# Fitting a helical minibinder to a mixed surface on Psychromonas glucokinase

The site on glucokinase from Psychromonas posed a problem of mixed chemistry. Its beta strands carried hydrophobic side chains alongside charged ones, with loops and a helical stretch nearby. Covering such a surface means burying nonpolar groups while compensating polar ones for the water they lose.

Target sequence: MLSVVADVGGTNIRLSVCDLETGELTKLREFACAEFITLDAALVQYFSTLQGEVKHLCIGIACPVENDHVVMTNLSWEFSKKSLKEKLKLESLYVINDYTAISLAVPQQFSLK

Starting binder, 71 residues with two helices: QSEEKLQRLMEDFVESSRMFLEEKAQQLMEAIEKGEATEEYIEEFEREVAEEFAQFVMNQMAAILKKMLAQ

A model of the two together, with the target as the first chain:
């Protein structure tokens, strides 16, 4: 059984298999979000490259995630967490706000422009 | 219960991310003070930080998933 972590950025999505005993990440892939109409299409394509069934998934995105319906306005992607979990036949799905857009916006002084 | 655990892990993740980025900002400020920060240096530094931060985020999500699946 496989566990996957996915980080949805502004233009790219990064995916990796996670070893739950060691925390080791393998099978790292990066896709342009523009290649896919929906998030689940990107996940299905990544899962198709793997040997085994994915049962645990964590998705990090820079938008509010407290509701079942998640909207990523800058990507024109949206999904229901419940529907996604069922469609992908997952045992566990965690969707978290990774706060990266908020963190980077606050320290504009980080950029010397 | 599970929502509270996930929320705490998300808060820890935000704090760790802030600390990571603050440390990188301090490194850049030191290079500027030493006169080492050309435009080319800053562009490469920002590229490297973006890549390192992307890796850091993936590792943190793996840690969250591991903790959520533990009994």
């Amino acid at each position: 059984m496989l566990s996957v972590v996915a980080d949805v950025g502004g233009t790219n999505i990064r995916l990796s298999v996670c070893d739950l005993e060691t925390g080791e990440l393998t099978k790292l892939r990066e896709f342009a979000c523009a290649e896919f109409i929906t998030l689940d299409a990107a996940l299905v394509q990544y899962f198709s490259t793997l040997q085994g069934e994915v049962k645990h998934l964590c998705i990090g995105i820079a938008c509010p995630v407290e509701n079942d319906h998640v909207v990523m306005t800058n990507l024109s992607w949206e999904f229901s967490k419940k529907s996604l979990k069922e469609k992908l036949k997952l045992e566990s799905l965690y969707v978290i706000n990774d706060y990266t857009a908020i963190s980077l916006a606050v320290p504009q002084q980080f950029s010397l422009k | 219960q599970s929502e509270e655990k996930l929320q705490r892990l998300m808060e820890d993740f935000v704090e760790s991310s802030r600390m990571f980025l603050e440390e990188k900002a301090q490194q850049l400020m030191e290079a500027i003070e030493k006169g080492e920060a050309t435009e080319e240096y800053i562009e490469e530094f920002e590229r490297e930080v973006a890549e390192e931060f992307a890796q850091f985020v993936m590792n943190q999500m793996a840690a969250i998933l591991k903790k959520m699946l533990a009994q």

All structures and binding outcomes here were computed, not measured. A script chose each candidate's mutations and applied them to the incumbent, the best design so far. Mutated positions always belong to the binder, and the residues they contact belong to the target.

## Phenylalanine 13 to serine, leucine 21 to phenylalanine, isoleucine 42 to leucine, methionine 68 to phenylalanine

On the binder's first helix, Phe13 lay against target Asp98, and Leu21 grazed Ser103 and Phe110. On the second, Ile42 met Leu112 and Met68 met Tyr94. Predicted binding was far weaker with these mutations. Phe21 settled against Ser103 and Phe68 kept Tyr94, but Ser13 and Leu42 held nothing steadily, and binder Leu65 slipped off Leu20 and His56. Removing the ring at position 13 plausibly contributed.

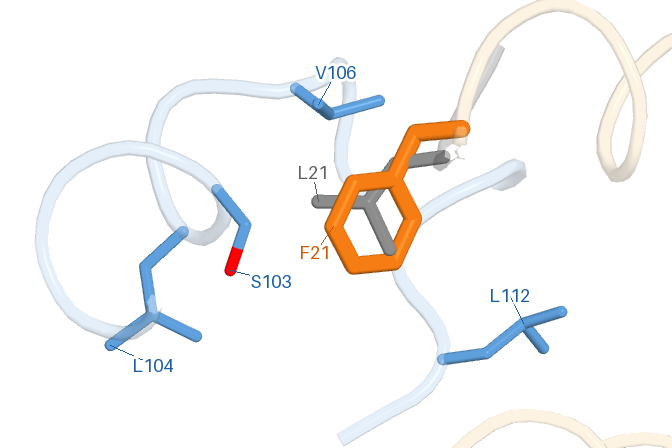
Leucine 21 to phenylalanine, with the old side chain gray, the new one orange, and target Ser103, Leu104, Val106 and Leu112 blue. Only one of the repeated predictions is pictured each time, with dashes for its possible hydrogen bonds; the text counts only contacts that most of the models share.

## Leucine 65 to tyrosine, leucine 69 to methionine

Near the end of the second helix, Leu65 sat among target Leu20, His56, Cys58 and Tyr94, with Leu69 sharing Leu20 and His56. The candidate scored far below the incumbent. Tyr65 kept its neighbours and added hydrogen bonds to Ser92 and the Leu57 backbone, while Met69 traded His56 for Ser92. However, binder Met61 lost Ala6 and Ala62 lost Cys18, suggesting that the larger ring disturbed the seating of the helix.

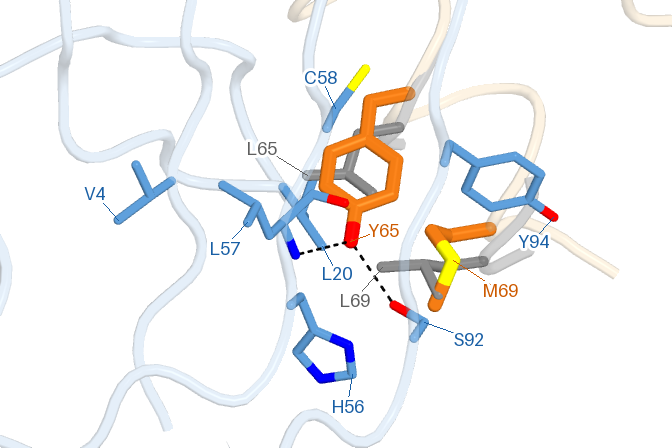
Leucine 65 to tyrosine and leucine 69 to methionine, beside target Leu20, His56, Leu57, Ser92 and Tyr94.

## Glutamate 46 to methionine, leucine 65 to aspartate, methionine 68 to alanine, leucine 69 to threonine

Glu46 rested on target Phe110, while Leu65, Met68 and Leu69 together covered the patch around Leu20, His56 and Tyr94. The predicted loss was large, and the binder could no longer be placed reliably. Shrinking this hydrophobic cover while putting a carboxylate at its centre was the likely cost.

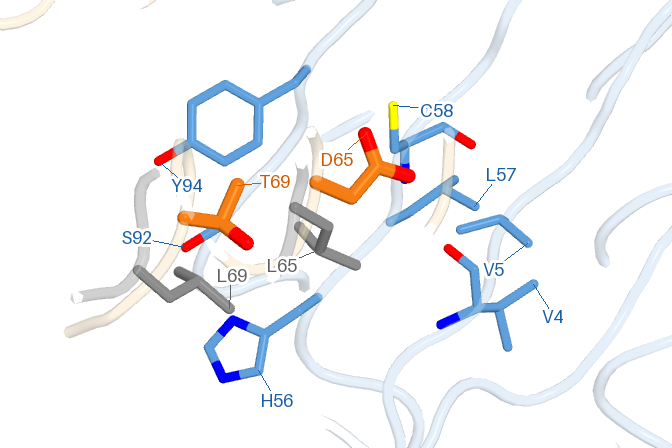
Leucine 65 to aspartate and leucine 69 to threonine, overlaid on the earlier design's pose near target His56, Cys58 and Tyr94.

## Methionine 10 to leucine, leucine 28 to methionine, methionine 61 to tryptophan, leucine 69 to phenylalanine

Met61 lay across the target's strands at Val5, Ala6, Asp7, Cys58 and Ile96. Met10 touched Ile96 and Asn97, Leu28 brushed Phe110, and Leu69 met Leu20 and His56. These mutations were predicted to impair binding severely, leaving no trustworthy arrangement of the complex. A rigid indole may not have fitted where flexible methionine had, though the other mutations could share the blame.

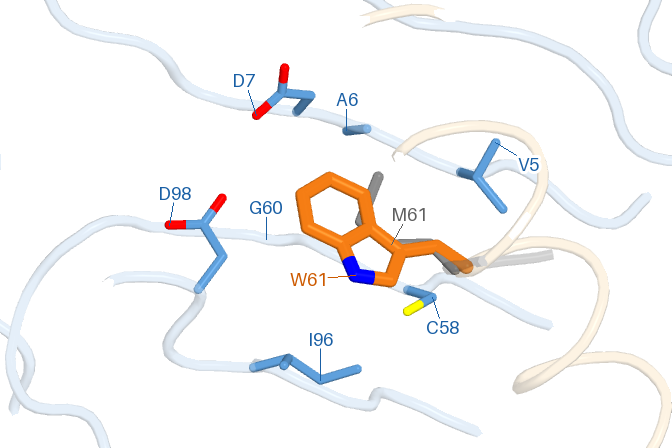
Methionine 61 to tryptophan, among target Val5, Asp7, Cys58 and Ile96.

## Isoleucine 32 to phenylalanine, phenylalanine 45 to tyrosine, glutamate 46 to aspartate, phenylalanine 53 to tryptophan

Phe45 and Glu46 both leaned on target Phe110, Phe53 skimmed Thr100, and Ile32 had no regular partner. Predicted binding was about the same, so the incumbent stayed. Trp53 lay against Thr100 and Ala101, while Phe110 loosened from binder Tyr45 and lost binder Asp46 and Lys24. Either those contacts mattered little or the tryptophan offset their loss.

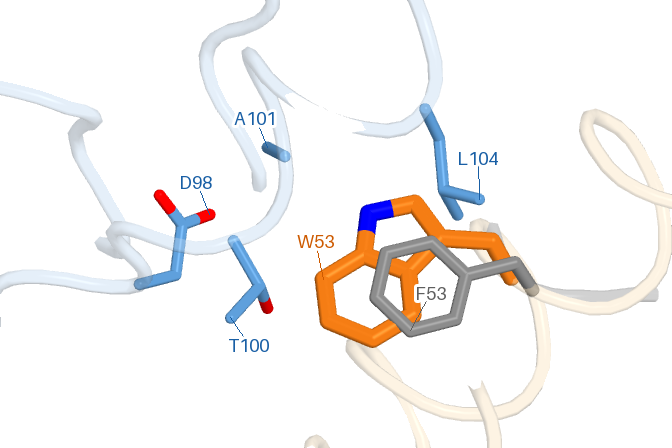
Phenylalanine 53 to tryptophan, near target Asp98, Thr100, Ala101 and Leu104.

## Alanine 62 to tyrosine, leucine 65 to asparagine

Ala62 faced target Cys18, one helical turn from Leu65 in its niche between Leu20, His56, Cys58 and Tyr94. The pair brought a large predicted loss, with no dependable binding geometry. Crowding at position 62, burial of a polar amide at 65, or both could account for it.

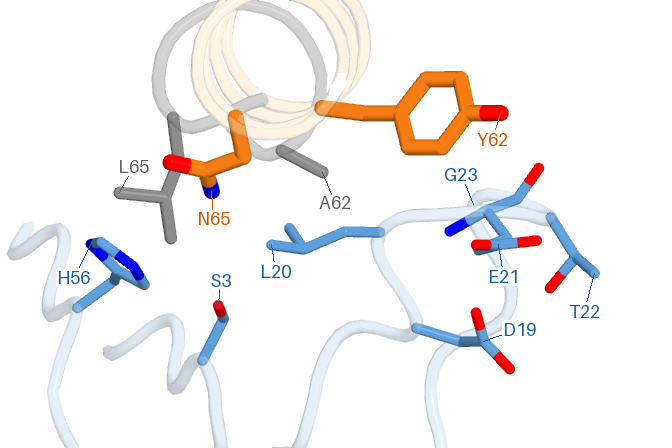
Alanine 62 to tyrosine and leucine 65 to asparagine, with target Leu20, Glu21, Gly23 and His56.

## Methionine 10 to asparagine, valine 14 to isoleucine

Met10 lay along target Ile96 and Asn97, while Val14, a turn further on, made no lasting contact. Predicted binding was stronger, and this candidate became the incumbent. Asn10 kept both neighbours and added a hydrogen bond to the Asn97 backbone, and Ile14 reached Tyr99. The amide may have satisfied an exposed backbone group while the extra carbon extended hydrophobic contact, but their contributions were not separated.

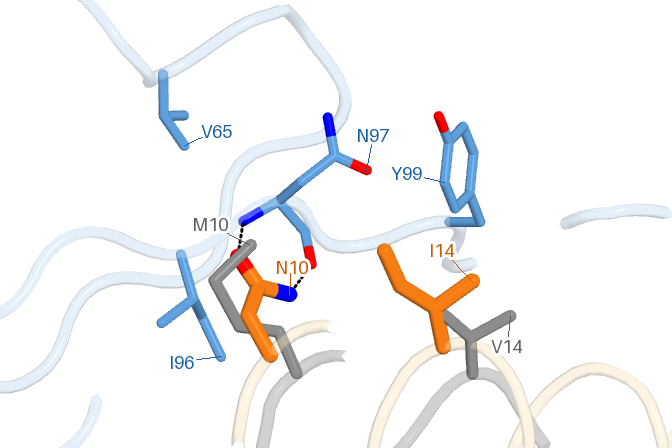
Methionine 10 to asparagine and valine 14 to isoleucine, beside target Ile96, Asn97 and Tyr99.

## Isoleucine 42 to aspartate, phenylalanine 53 to asparagine, glutamine 55 to glycine, asparagine 59 to methionine

In the new incumbent, Ile42 had no stable partner, Phe53 grazed target Thr100 and Ala101, and Gln55 and Asn59 brushed Leu25. The candidate scored below it. Only faint contacts disappeared, from position 53 to Ala101 and from 55 to Leu25, which hardly explained the result. Glycine and the other poor helix formers may have destabilized the second helix.

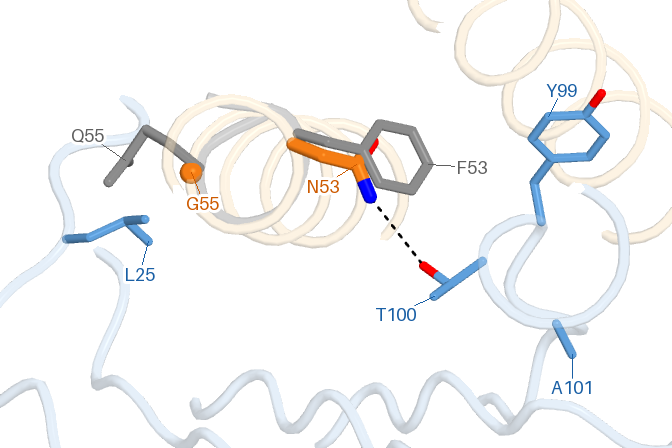
Phenylalanine 53 to asparagine and glutamine 55 to glycine, near target Leu25, Thr100 and Ala101.

## Leucine 6 to threonine, phenylalanine 13 to serine, isoleucine 14 to alanine, glutamate 46 to lysine

Leu6 covered target Tyr94 and Ile96, Phe13 covered Ile96 and Asp98, and Ile14 met Tyr99. Glu46 just reached Val106. Predicted binding fell sharply. All the replacements made only glancing contacts, and although binder Val57 gained Asp98 and Ile64 gained Ile96, Leu65 lost Leu20 and His56. The smaller side chains probably stripped the first helix of its hydrophobic face and let the binder shift.

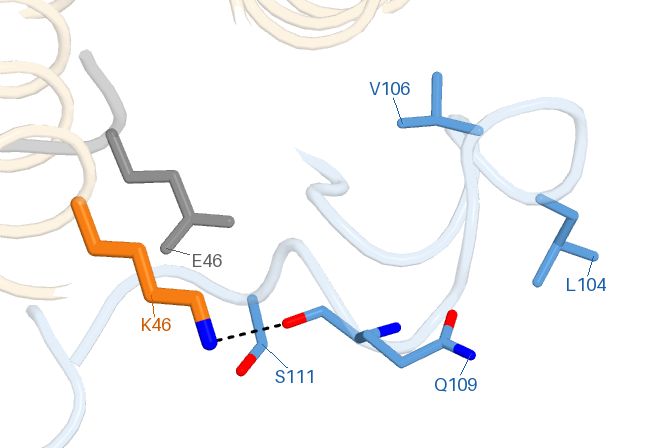
Glutamate 46 to lysine, near target Val106, Gln109 and Ser111.

## Alanine 25 to glutamine, valine 49 to alanine

Neither Ala25 nor Val49 touched the target consistently in the incumbent. The candidate scored about level and was not kept. Gln25 brushed Ser103, Ala105 and Pro107, Ala49 remained unengaged, and binder Leu21 gained Leu104. Such peripheral contacts apparently added little.

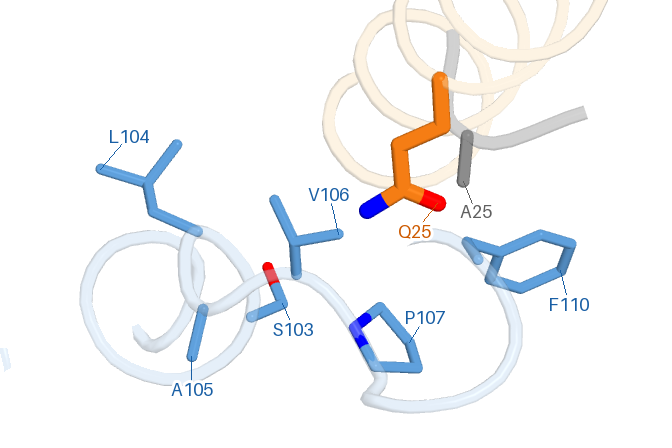
Alanine 25 to glutamine, near target Ser103, Ala105, Pro107 and Phe110.

## Leucine 28 to phenylalanine, glutamate 39 to leucine

Leu28 lightly touched target Val106, and Glu39 had no steady partner. Predicted binding was essentially unchanged, leaving the incumbent in place. Phe28 came to rest against Phe110, while Leu39 found nothing. The aromatic pairing may have been too exposed to contribute much.

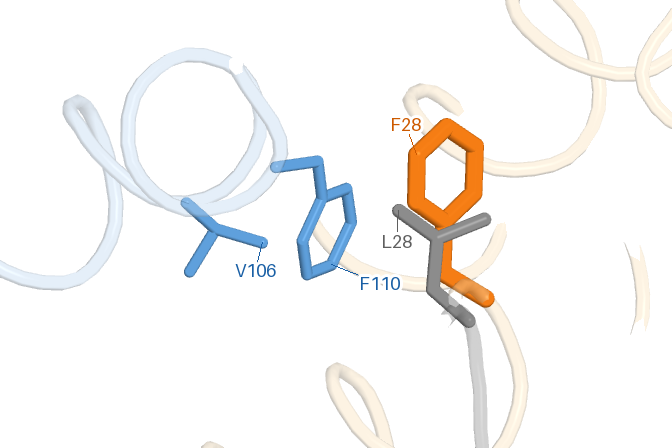
Leucine 28 to phenylalanine, with target Val106 and Phe110.

## Methionine 58 to leucine, isoleucine 64 to valine

Met58 stretched over target Val5, Arg14, Leu15 and Ser16, and Ile64 grazed Ile96. There was no clear predicted gain or loss, and the incumbent stood. Leu58 contacted Val5, Ala6, Asp7 and Arg14, and Val64 met Cys58 and Ile96. Meanwhile binder Met61 lost Ala6 and Asp7, and Lys66 lost Leu20, so the packing seemed merely redistributed.

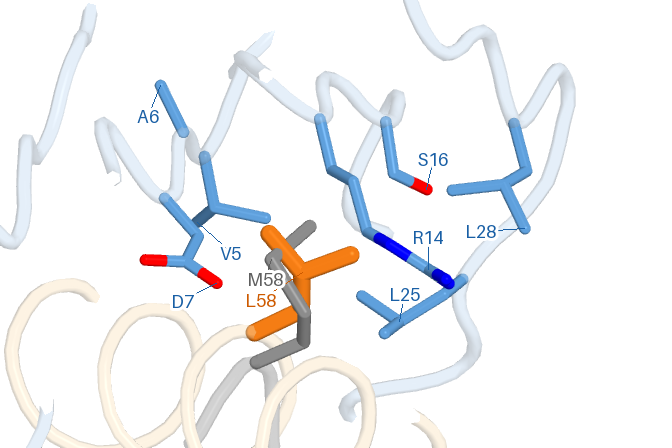
Methionine 58 to leucine, among target Val5, Ala6, Asp7, Arg14 and Ser16.

## Glutamate 44 to arginine, alanine 54 to glutamate, valine 57 to threonine, methionine 58 to leucine

Ala54 sat against target Arg14, Val57 against Asp7, and Met58 across Val5 and Arg14 through Ser16. Glu44 lacked a regular contact. The combination was predicted to improve binding, and all four mutations were carried forward.

Glu54 formed a salt bridge with Arg14, despite lying near the like charge of target Glu30. Thr57 gave Asp7 a more polar neighbour, Leu58 made only light contacts, and Arg44 stayed unengaged. On the first helix, Ile14 gained Asp98, and Ser17 and Leu21 gained Tyr99. Better matching of the target's charged residues was a plausible cause, though no mutation was tested alone.

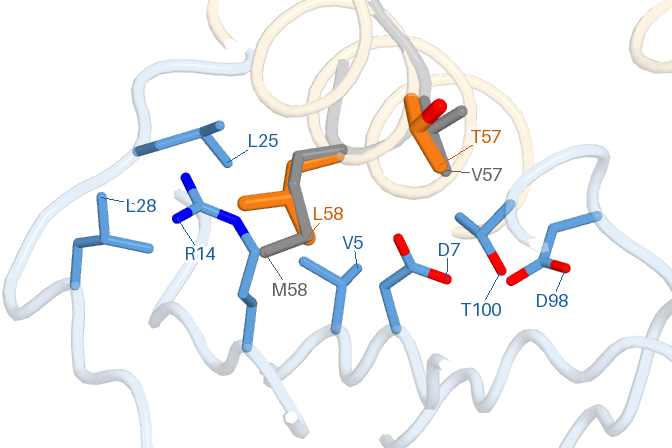
Methionine 58 to leucine and valine 57 to threonine, near target Val5, Asp7, Arg14 and Leu25.

## Alanine 25 to glutamine, lysine 34 to alanine

Ala25 now rested on target Phe110, while Lys34 made no persistent contact. The candidate scored on a par with the incumbent and was set aside. Gln25 kept Phe110 and Ala34 gained nothing, again suggesting that position 25 had room for glutamine but little use for it.

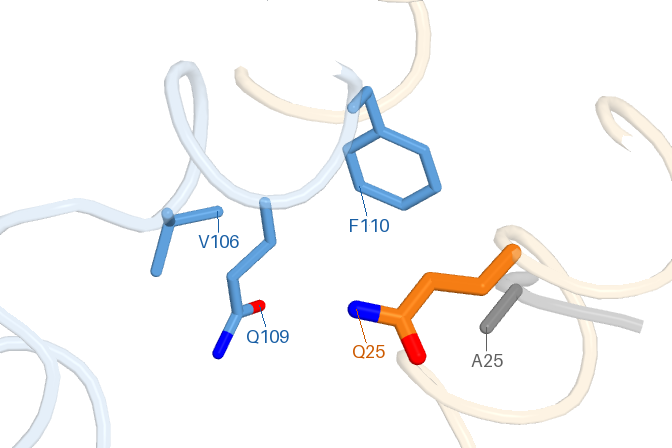
Alanine 25 to glutamine, beside target Val106, Gln109 and Phe110.

## Serine 17 to lysine, isoleucine 32 to valine

Ser17 lay against target Tyr99, and Ile32 was outside the stable interface. Predicted binding held about steady, so neither mutation was adopted. Lys17 made a salt bridge with Asp98 but left Tyr99, while binder Ile14 lost Asn97 and Asp98, and Leu21 lost Tyr99. The ion pair may only have repaid the packing it displaced.

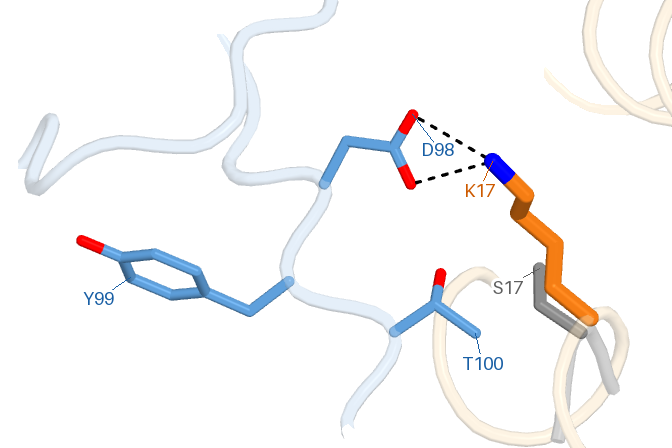
Serine 17 to lysine, with target Asp98, Tyr99 and Thr100.

## Arginine 18 to leucine, leucine 21 to methionine, phenylalanine 53 to histidine, leucine 58 to methionine

Arg18, Leu21 and Phe53 gathered around target Tyr99, while Leu58 skimmed the surface near Val5 and Arg14. The result was a predicted loss. Met58 recovered its earlier contacts, but Leu18 disengaged, Met21 only brushed Phe110, and His53 moved to Thr100. Binder Ser17 also left Tyr99, so uncovering that ring was the likeliest explanation.

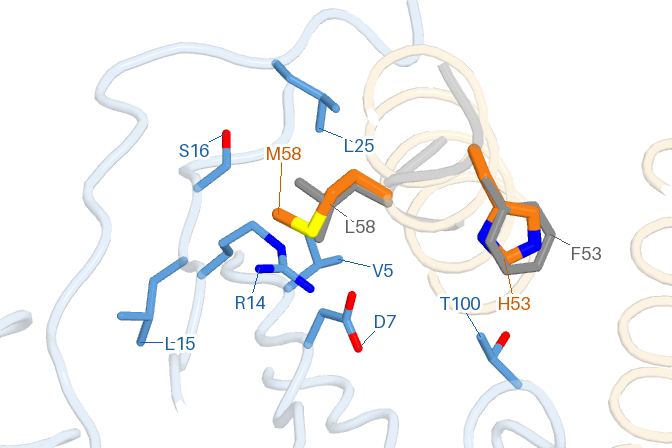
Leucine 58 to methionine and phenylalanine 53 to histidine, near target Val5, Arg14, Ser16 and Thr100.

## Asparagine 10 to serine, serine 17 to phenylalanine, methionine 29 to asparagine, alanine 62 to valine

Asn10 was hydrogen-bonded to the target's Asn97 backbone, Ser17 touched Tyr99, Ala62 faced Cys18, and Met29 had no fixed partner. This candidate scored far below the incumbent. Ser10 lost the hydrogen bond and merely grazed Ile96, Phe17 turned to Ile102, and Val62 met Val5 as well as Cys18. Binder Ile14 and Leu21 shed the same contacts as in the Lys17 candidate, this time with no compensating salt bridge. The missing hydrogen bond and the added bulk may also have contributed.

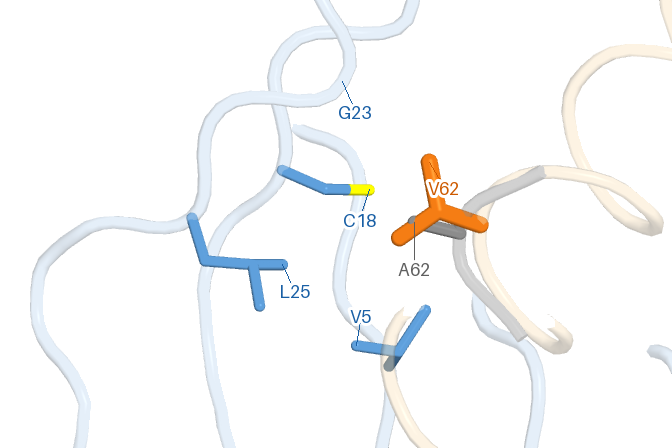
Alanine 62 to valine, beside target Val5, Cys18, Gly23 and Leu25.

## Phenylalanine 13 to arginine, phenylalanine 53 to tyrosine, glutamate 54 to glutamine, asparagine 59 to tyrosine

Phe13 covered target Ile96 and Asp98, Phe53 met Tyr99, Glu54 paired with Arg14, and Asn59 brushed Leu25. Predicted binding was much weaker, and the binder's placement was too uncertain to read contacts from. Putting a charge over Ile96 and neutralizing the partner of Arg14 were both reasonable suspects.

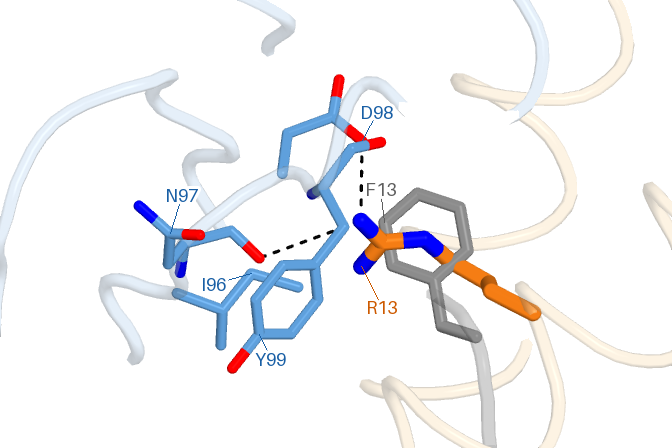
Phenylalanine 13 to arginine, near target Ile96, Asn97, Asp98 and Tyr99.

## The resulting design and what the target favored

The best design carried methionine 10 to asparagine, valine 14 to isoleucine, glutamate 44 to arginine, alanine 54 to glutamate, valine 57 to threonine and methionine 58 to leucine. Its predicted binding was far stronger than the starting binder's, and its interface was modelled with confidence.

Final sequence: QSEEKLQRLNEDFIESSRMFLEEKAQQLMEAIEKGEATEEYIERFEREVAEEFEQFTLNQMAAILKKMLAQ

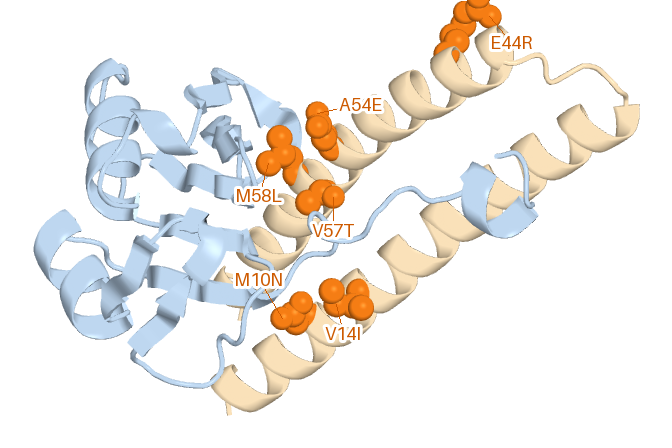
The whole final complex, with the target pale blue, the binder pale orange, and side chains that differ from the start as orange spheres.

Because mutations came in groups, preferences at single positions remained inferences. On the binder's second helix, the predictions favored a closely fitted hydrophobic face: flexible Met61 over the strands, small Ala62 against target Cys18, and Leu65, Met68 and Leu69 over the patch formed by target Leu20, His56 and Tyr94. Beside it, they favored acidic Glu54 at target Arg14 and polar Thr57 at target Asp7, with either leucine or methionine tolerated at 58.

On the first helix, they favored large hydrophobic side chains at 6 and 13 over target Ile96, and an amide at 10 that could reach the Asn97 backbone. Target Tyr99 was best kept covered, here by binder Ile14, Ser17, Arg18, Leu21 and Phe53, whereas extra contact around target Phe110 brought no clear predicted gain. The predictions argued against added bulk at 61 or 62, polar or aromatic replacements at 65, small or charged residues at 13, and new hydrogen bonds bought at the expense of existing packing.